Editing an antibody Fv against a glutaredoxin domain-containing protein

The target was a glutaredoxin domain-containing protein from Phaeovulum sp.: MATTKIDIYTRPGCGYCVAAKRLLVQHNLPFKEYDLSIPEHADALHQRAPQARTVPQIFVGALHIGGFDNLNQKLSGRQDKPQ

The starting Fv, numbered sequentially along each chain, was: VH: QVQLVQSGAEVKKPGSSVKVSCKASGGSITYNRISWVRQAPGQGLEWMGWILHKLGLRNYAQKFQGRVIITADESSNTAYMELNSLKSEDTAVYYCAKDLHDPSTYIRTDDDEIKIIWGQGTMVTVSS VL: DIVLTQTPLSLPVSLGDQASISCRSSQSLVDYDGEIYLHWYLQKPGQSPKLLIYKVSNRASGVPDRFSGSGSGTDFTLKISRVEAEDLGVYFCSQEDENDKVTFGAGTKLELK

Folding the sequences together gives this model.
């Protein structure tokens, strides 16, 4: 059975990375941080999201959520719109 | 101690729908995946889908895509699985399952223990 | 979908026997993080499944050390060093793939001769 896995890819000195981590903590969503100054982490991000050009980048399991704005949109409101 | 308590057994006619509930106590259903798994009599386990309610994320097995709707209600701490257009082949015990993590620990590691709890199961019988 | 093939489907034993159950996947189970999310469950008669072994070889809390898991890539094994009466039931392997989809093996019934 699947476990909840939230991954965030970051760089040192990234303001949006700090904001994203704060948002995850605020919503009680545990995460693992991958510092892109480590080459293995940069290689992994490139494989998982070859089009990503910014930090942070957030994943839930295999699903690429995107950056800070995408995470904030997911957490700031429910999407109950009709089909 | 986290527990999952499911709604009672149901008998349904072909073509109808069923909605099974899964109420958590001792922990929240909003921060973890809630999965639904069924087991036909004398058969193995079949995964139907999961929800991660806090992020509005859902994933369904291809077999059930278009027939299953998995939802959750944070205020009642209850997850739901609705299966539409029932057939006799849908006769099964339906389980919910929840992974456990301590929300006071916001850093995951590769050494984290995996903990999963299951509801008691709900028998759904579809009579022909 | 990834297929998990369990063998045998039925495993008659005497109490005190060693038991070995195989789970083979149709493709490698190594995930993006280098981990293998292959798990073993025991379902005793009339009960819900319970997690026994997670990520190939880790015993869940409260599981006796007579249970061990091993394997890599596509081939996985659950062993019970000395079968006890409370070990009887159906054993399932499960996996989560790189698309967050879950599959189960068909199960192995551990039963008395």
């Amino acid at each position: 059975m699947a476990t909840t896995k939230i991954d965030i890819y970051t760089r040192p000195g990234c303001g949006y990375c700090v904001a994203a981590k704060r948002l995850l903590v605020q919503h009680n969503l545990p995460f693992k941080e991958y510092d892109l100054s480590i080459p293995e982490h940069a290689d992994a991000l490139h494989q998982r999201a070859p089009q990503a050009r910014t930090v942070p980048q957030i994943f839930v399991g295999a699903l690429h959520i995107g950056g800070f704005d995408n995470l904030n949109q997911k957490l700031s409101g429910r999407q109950d719109k009709p089909q | 101690q986290v527990q999952l308590v499911q709604s009672g057994a149901e008998v349904k006619k072909p073509g109808s729908s069923v909605k099974v509930s899964c109420k958590a106590s001792g922990g929240s259903i909003t921060y973890n995946r809630i999965s639904w798994v069924r087991q036909a009599p004398g058969q193995g386990l079949e995964w139907m889908g999961w929800i991660l309610h806090k992020l509005g994320l859902r994933n369904y097995a291809q077999k059930f895509q278009g027939r299953v709707i998995i939802t959750a209600d944070e205020s009642s701490n209850t997850a739901y699985m609705e299966l539409n257009s029932l057939k006799s082949e849908d006769t099964a015990v339906y389980y919910c399952a929840k992974d456990l993590h301590d929300p006071s620990t916001y850093i995951r590691t590769d050494d984290d223990e995996i903990k999963i709890i299951w509801g008691q199961g709900t028998m759904v019988t579809v009579s022909s | 979908d990834i297929v998990l093939t369990q063998t045998p489907l039925s495993l008659p034993v005497s109490l005190g026997d060693q038991a070995s159950i195989s789970c083979r996947s149709s493709q490698s189970l190594v995930d993006y993080d280098g981990e293998i999310y292959l798990h073993w469950y025991l379902q005793k008669p009339g009960q819900s499944p319970k997690l026994l072994i997670y990520k190939v070889s880790n015993r869940a809390s409260g599981v006796p050390d007579r249970f061990s898991g091993s394997g890599s890539g596509t081939d996985f094994t659950l062993k019970i060093s000395r079968v006890e009466a409370e070990d009887l039931g159906v054993y399932f392997c499960s996996q989560e793939d790189e698309n967050d989809k879950v599959t189960f093996g068909a199960g192995t019934k551990l039963e008395l001769k």

No experiment stands behind the structures or binding outcomes described here; all are predictions.

With heavy-chain L55I engineered into CDR-H2, the Fv was predicted to bind about as well as the starting design, which remained the reference. Leucine had rested against target L29 and L75, while isoleucine kept L29 and exchanged L75 for V60 and K74. This largely hydrophobic patch seemed to accept either branching pattern.

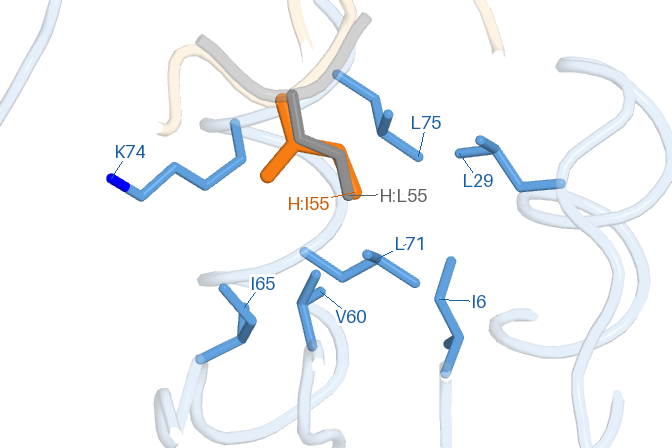
Heavy-chain L55I near target L29, V60, K74 and L75, with the old side chain gray, the new one orange and target residues blue. Throughout, dashed lines are the polar contacts of just the one model drawn; a bond that most other predictions lack is treated as absent in the text.

For heavy-chain D110E in CDR-H3, the predicted binding verdict was neutral. Both acids formed a salt bridge with K32 on a target strand, the flexible lysine apparently accommodating the extra methylene.

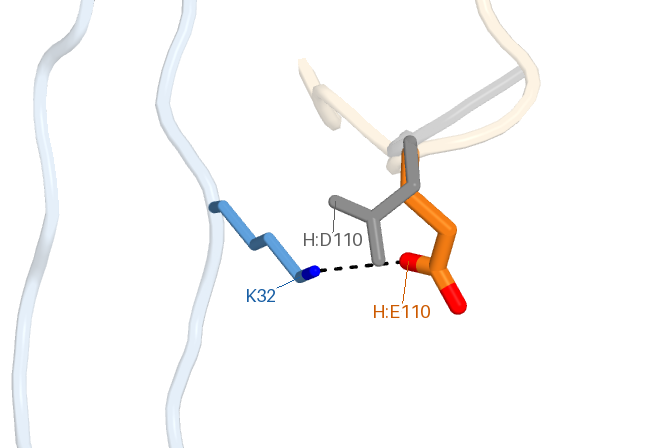
Heavy-chain D110E beside target K32.

When heavy-chain L52Y in CDR-H2 was paired with light-chain Y37L in CDR-L1, modelled binding was essentially unaffected. The new tyrosine kept contact with target T4 and added L29, whereas the new leucine let go of target K5. A gain and a loss may have cancelled, or neither mattered much.

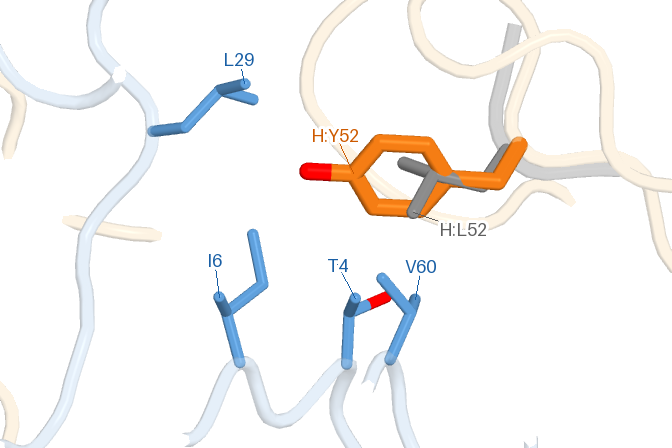
Heavy-chain L52Y near target T4 and L29.

Heavy-chain R33N in CDR-H1 and I114S in CDR-H3 together made a partner of similar predicted strength. Asparagine retained the backbone hydrogen bond to target T4, adding packing and further hydrogen bonding there. The smaller serine lost isoleucine's contact with target T3, possibly offsetting any benefit.

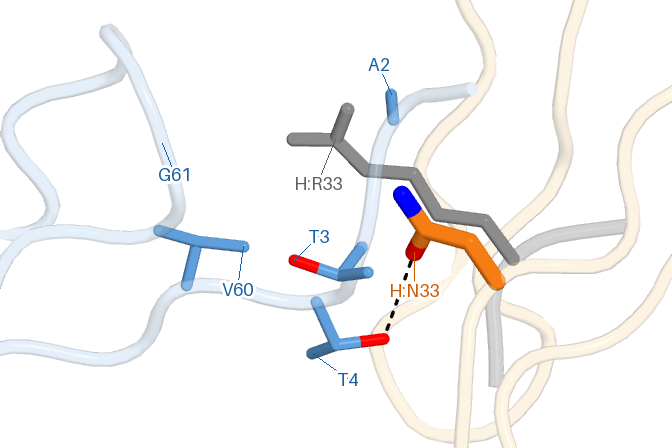
Heavy-chain R33N beside target A2, T3 and T4.

For heavy-chain L52I with Y106V in CDR-H3, the computed verdict was neutral. Isoleucine left target T4 and only grazed V60. Valine gave up tyrosine's packing and hydrogen bond with target N28, but still touched V25, leaned on F31 and kept the backbone-to-backbone hydrogen bond with F31. That bond needs no particular side chain, which may explain the tolerance.

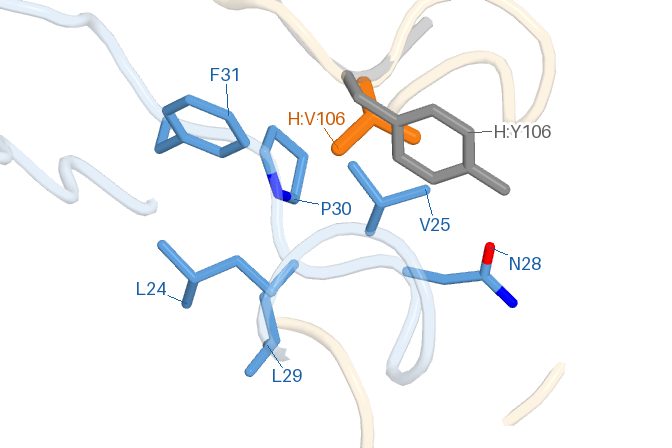
Heavy-chain Y106V near target V25, N28 and F31.

As for light-chain Y37D, predicted binding was little changed. A salt bridge to target K5 replaced tyrosine's packing on that lysine, while heavy-chain L52 lost touch with target T4. Charged groups must shed water to pair, so a new salt bridge need not bring a net gain.

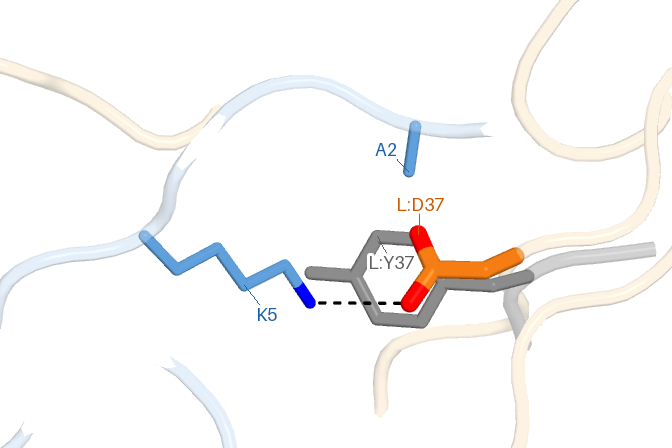
Light-chain Y37D beside target A2 and K5.

Engineering heavy-chain S35H into CDR-H1 gave a variant expected to bind much like the reference. Serine and histidine both lay against target M1, suggesting room for a ring but little reward for it. Elsewhere, light-chain Y32 gained a hydrogen bond to target R48.

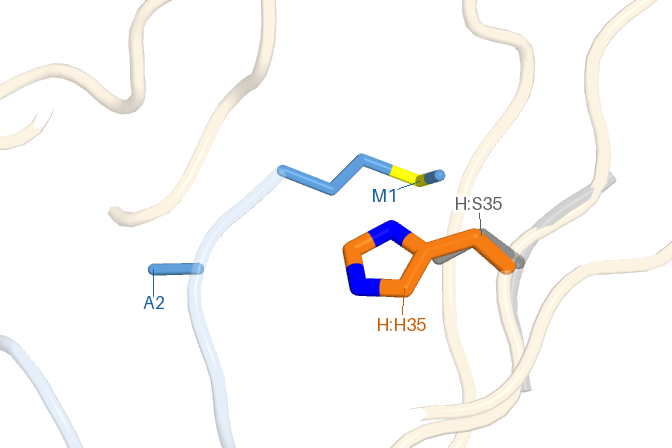
Heavy-chain S35H beside target M1 and A2.

On light-chain D100L in CDR-L3, the modelled verdict was neutral. Aspartate had touched target G61 and A62 and hydrogen-bonded to the A62 backbone. Leucine lay against K5, V60 and G61, while light-chain E98 paired its backbone with that of A62. Meanwhile, heavy-chain R33 traded its backbone hydrogen bond with target T4 for a bond to T3, and heavy-chain L52 left T4, perhaps cancelling any advantage.

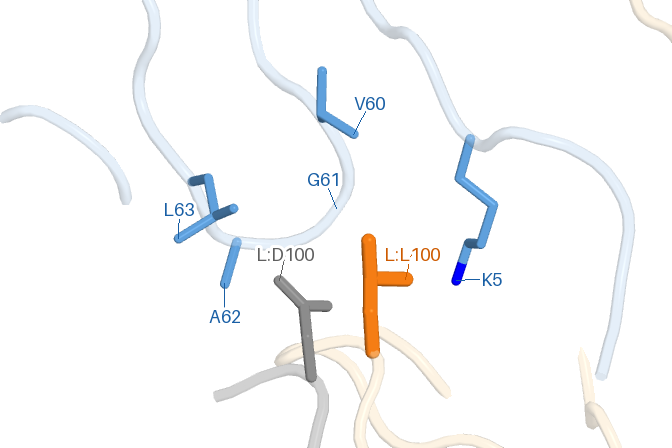
Light-chain D100L near target K5, V60, G61 and A62.

With heavy-chain D110Q, computed binding held steady. Neutral glutamine lost the salt bridge and merely brushed target K32, and heavy-chain L52 again slipped off target T4. Taken with D110E, this suggested that the bridge contributed little.

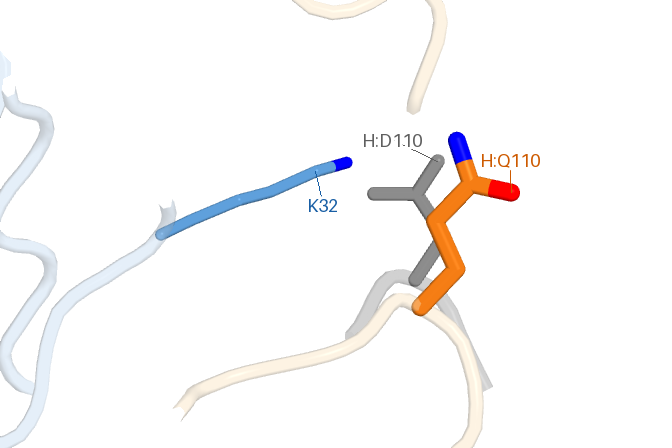
Heavy-chain D110Q beside target K32.

Putting heavy-chain R108F into CDR-H3 made the Fv a far looser partner in the prediction. Arginine had packed against target K5, P30, F31 and K32, hydrogen-bonded to the I6 backbone, formed a salt bridge with D7 and paired backbones with F31. The variant could not be placed reliably, so its contacts were unknown. Phenylalanine offers bulk without charge or side-chain hydrogen bond donors, so losing the polar interactions was a likely cause.

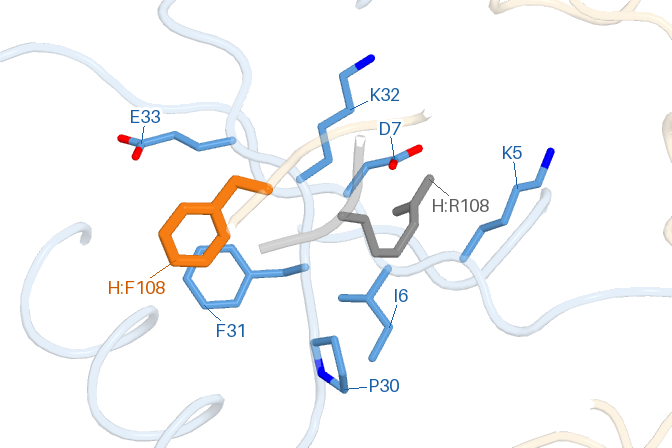
Heavy-chain R108F laid onto the reference pose, near target K5, I6, D7 and F31.

For heavy-chain I107L in CDR-H3, the predicted verdict was neutral. Either isomer supplied a hydrophobic surface for target F31. Neighboring heavy-chain R108 lost its contact with target P30 at no evident cost.

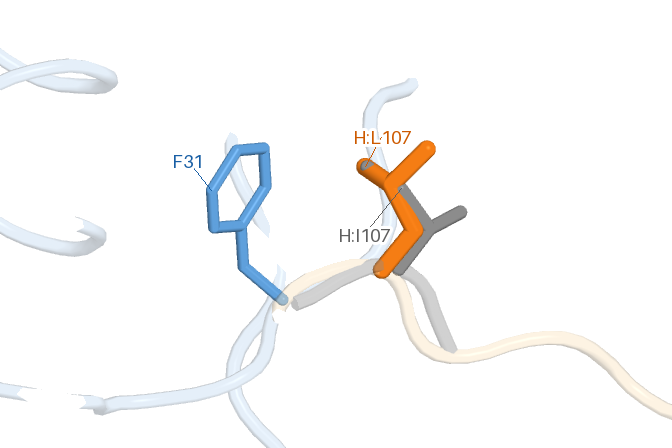
Heavy-chain I107L beside target F31.

When heavy-chain L55G was combined with I107L, predicted binding suffered severely, and no trustworthy pose emerged. Because I107L alone had been tolerated, suspicion fell on the glycine. It removed the side chain that had covered target L29 and L75, and may also have made CDR-H2 more flexible. The starting design was still the reference.

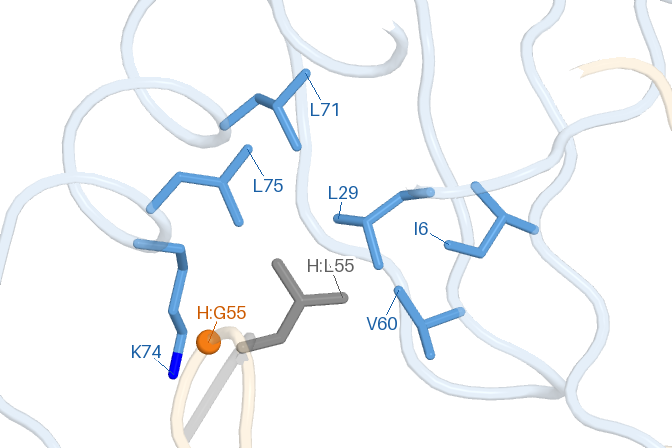
Heavy-chain L55G near target L29, V60 and L75.

With heavy-chain R33L and light-chain Y32F, each in its chain's first CDR, the Fv was predicted to be a far tighter partner, and this variant became the reference. Leucine preserved the backbone hydrogen bond to target T4 and added packing along A2, T3 and T4. Phenylalanine stayed against target R48 but lost tyrosine's hydrogen bond to D7 and its contact with K5.

Other residues adjusted too. Light-chain E96 gained a salt bridge with target K5 and a hydrogen bond to the T3 backbone, and heavy-chain D99 settled against T4 as heavy-chain L52 left it. A closer fit around the target's N-terminus plausibly explained the gain, but neither edit was tried alone, so the credit belonged to the pair.

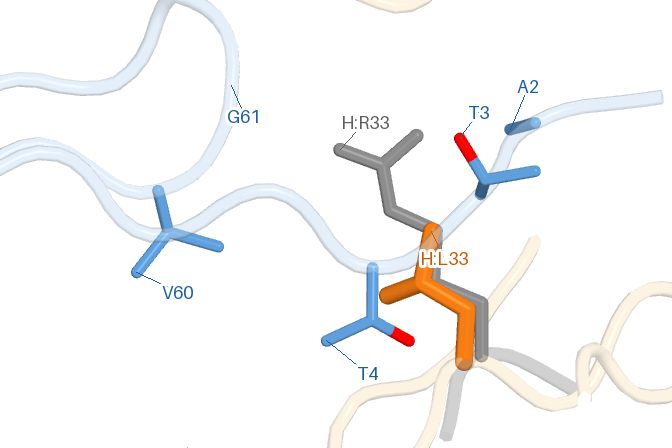
Heavy-chain R33L beside target A2, T3 and T4.

For heavy-chain N32G in CDR-H1, the computed verdict was favorable, and the edit was carried forward. Asparagine had only grazed target T4, and glycine only grazed T4 and L29, so direct contacts did not explain the result. Glycine's backbone freedom may have helped the loop settle. Elsewhere, light-chain E96 gained packing on target M1 and T3 and a hydrogen bond to T3.

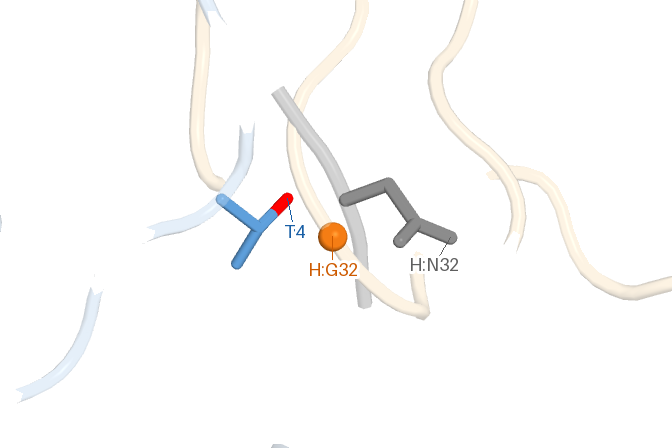
Heavy-chain N32G beside target T4.

As for heavy-chain L55K, modelled binding suffered greatly, and the edit was dropped. Leucine had covered target L29 and L75, but lysine found no lasting contact. The pose shifted, heavy-chain L57 came away from target V60 and L63, and light-chain Y41 lost its hydrogen bond to the M1 backbone. Alongside the isoleucine and glycine variants, this suggested that the patch required hydrophobic bulk without a charge.

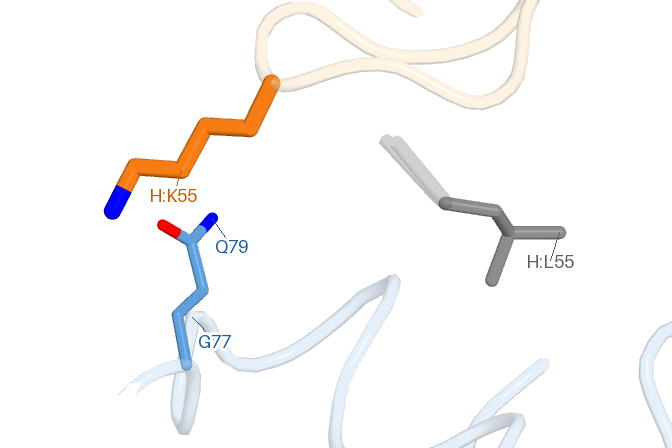
Heavy-chain L55K near target G77 and Q79, with the reference binder laid onto the new pose.

Engineered into the current reference, light-chain D100L gave a tighter predicted partner and was kept. Leucine packed against target K5 and G61, giving up aspartate's contacts with A62, while light-chain E98 both paired backbones with A62 and packed against it. Light-chain E96 lost its packing on target M1 and T3.

The same edit had been neutral in the starting design. This time the E98 packing appeared and heavy-chain position 33 kept its backbone bond to target T4, either of which might account for the difference. An edit's value can change once other residues have changed.

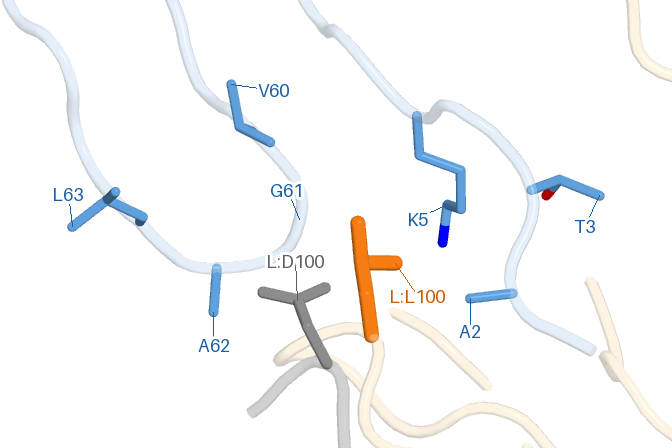
Light-chain D100L near target T3, K5, G61 and A62.

The best design carried heavy-chain N32G and R33L with light-chain Y32F and D100L, and was predicted to bind far better than the start, with a confidently modelled interface: VH: QVQLVQSGAEVKKPGSSVKVSCKASGGSITYGLISWVRQAPGQGLEWMGWILHKLGLRNYAQKFQGRVIITADESSNTAYMELNSLKSEDTAVYYCAKDLHDPSTYIRTDDDEIKIIWGQGTMVTVSS VL: DIVLTQTPLSLPVSLGDQASISCRSSQSLVDFDGEIYLHWYLQKPGQSPKLLIYKVSNRASGVPDRFSGSGSGTDFTLKISRVEAEDLGVYFCSQEDENLKVTFGAGTKLELK

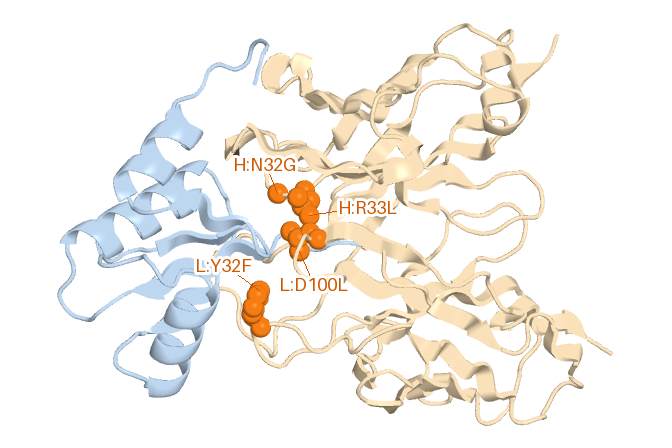
The final complex, with the target pale blue, the binder pale orange and side chains that differ from the start as orange spheres.

Overall, the predictions favored a binder that enclosed the target's N-terminus. Heavy-chain V37, I116 and W118 surrounded target M1 with hydrophobic side chains, while heavy-chain D99 and light-chain E96 hydrogen-bonded to T4 and T3. The preferred combination was leucine at heavy-chain 33 together with phenylalanine at light-chain 32, glycine at heavy-chain 32 and, in that setting, leucine at light-chain 100.

The predictions also favored keeping two heavy-chain anchors: arginine at 108, engaging target I6, D7 and F31, and a branched hydrophobic residue at 55, against the patch around target L29. Heavy-chain 35, 52, 106, 107, 110 and 114 and light-chain 37 tolerated the replacements tried, and making or breaking a salt bridge at light-chain 37 or heavy-chain 110 mattered little. The choices to avoid for predicted binding were replacing heavy-chain R108 with a nonpolar ring, and either removing the side chain at heavy-chain 55 or giving it a positive charge.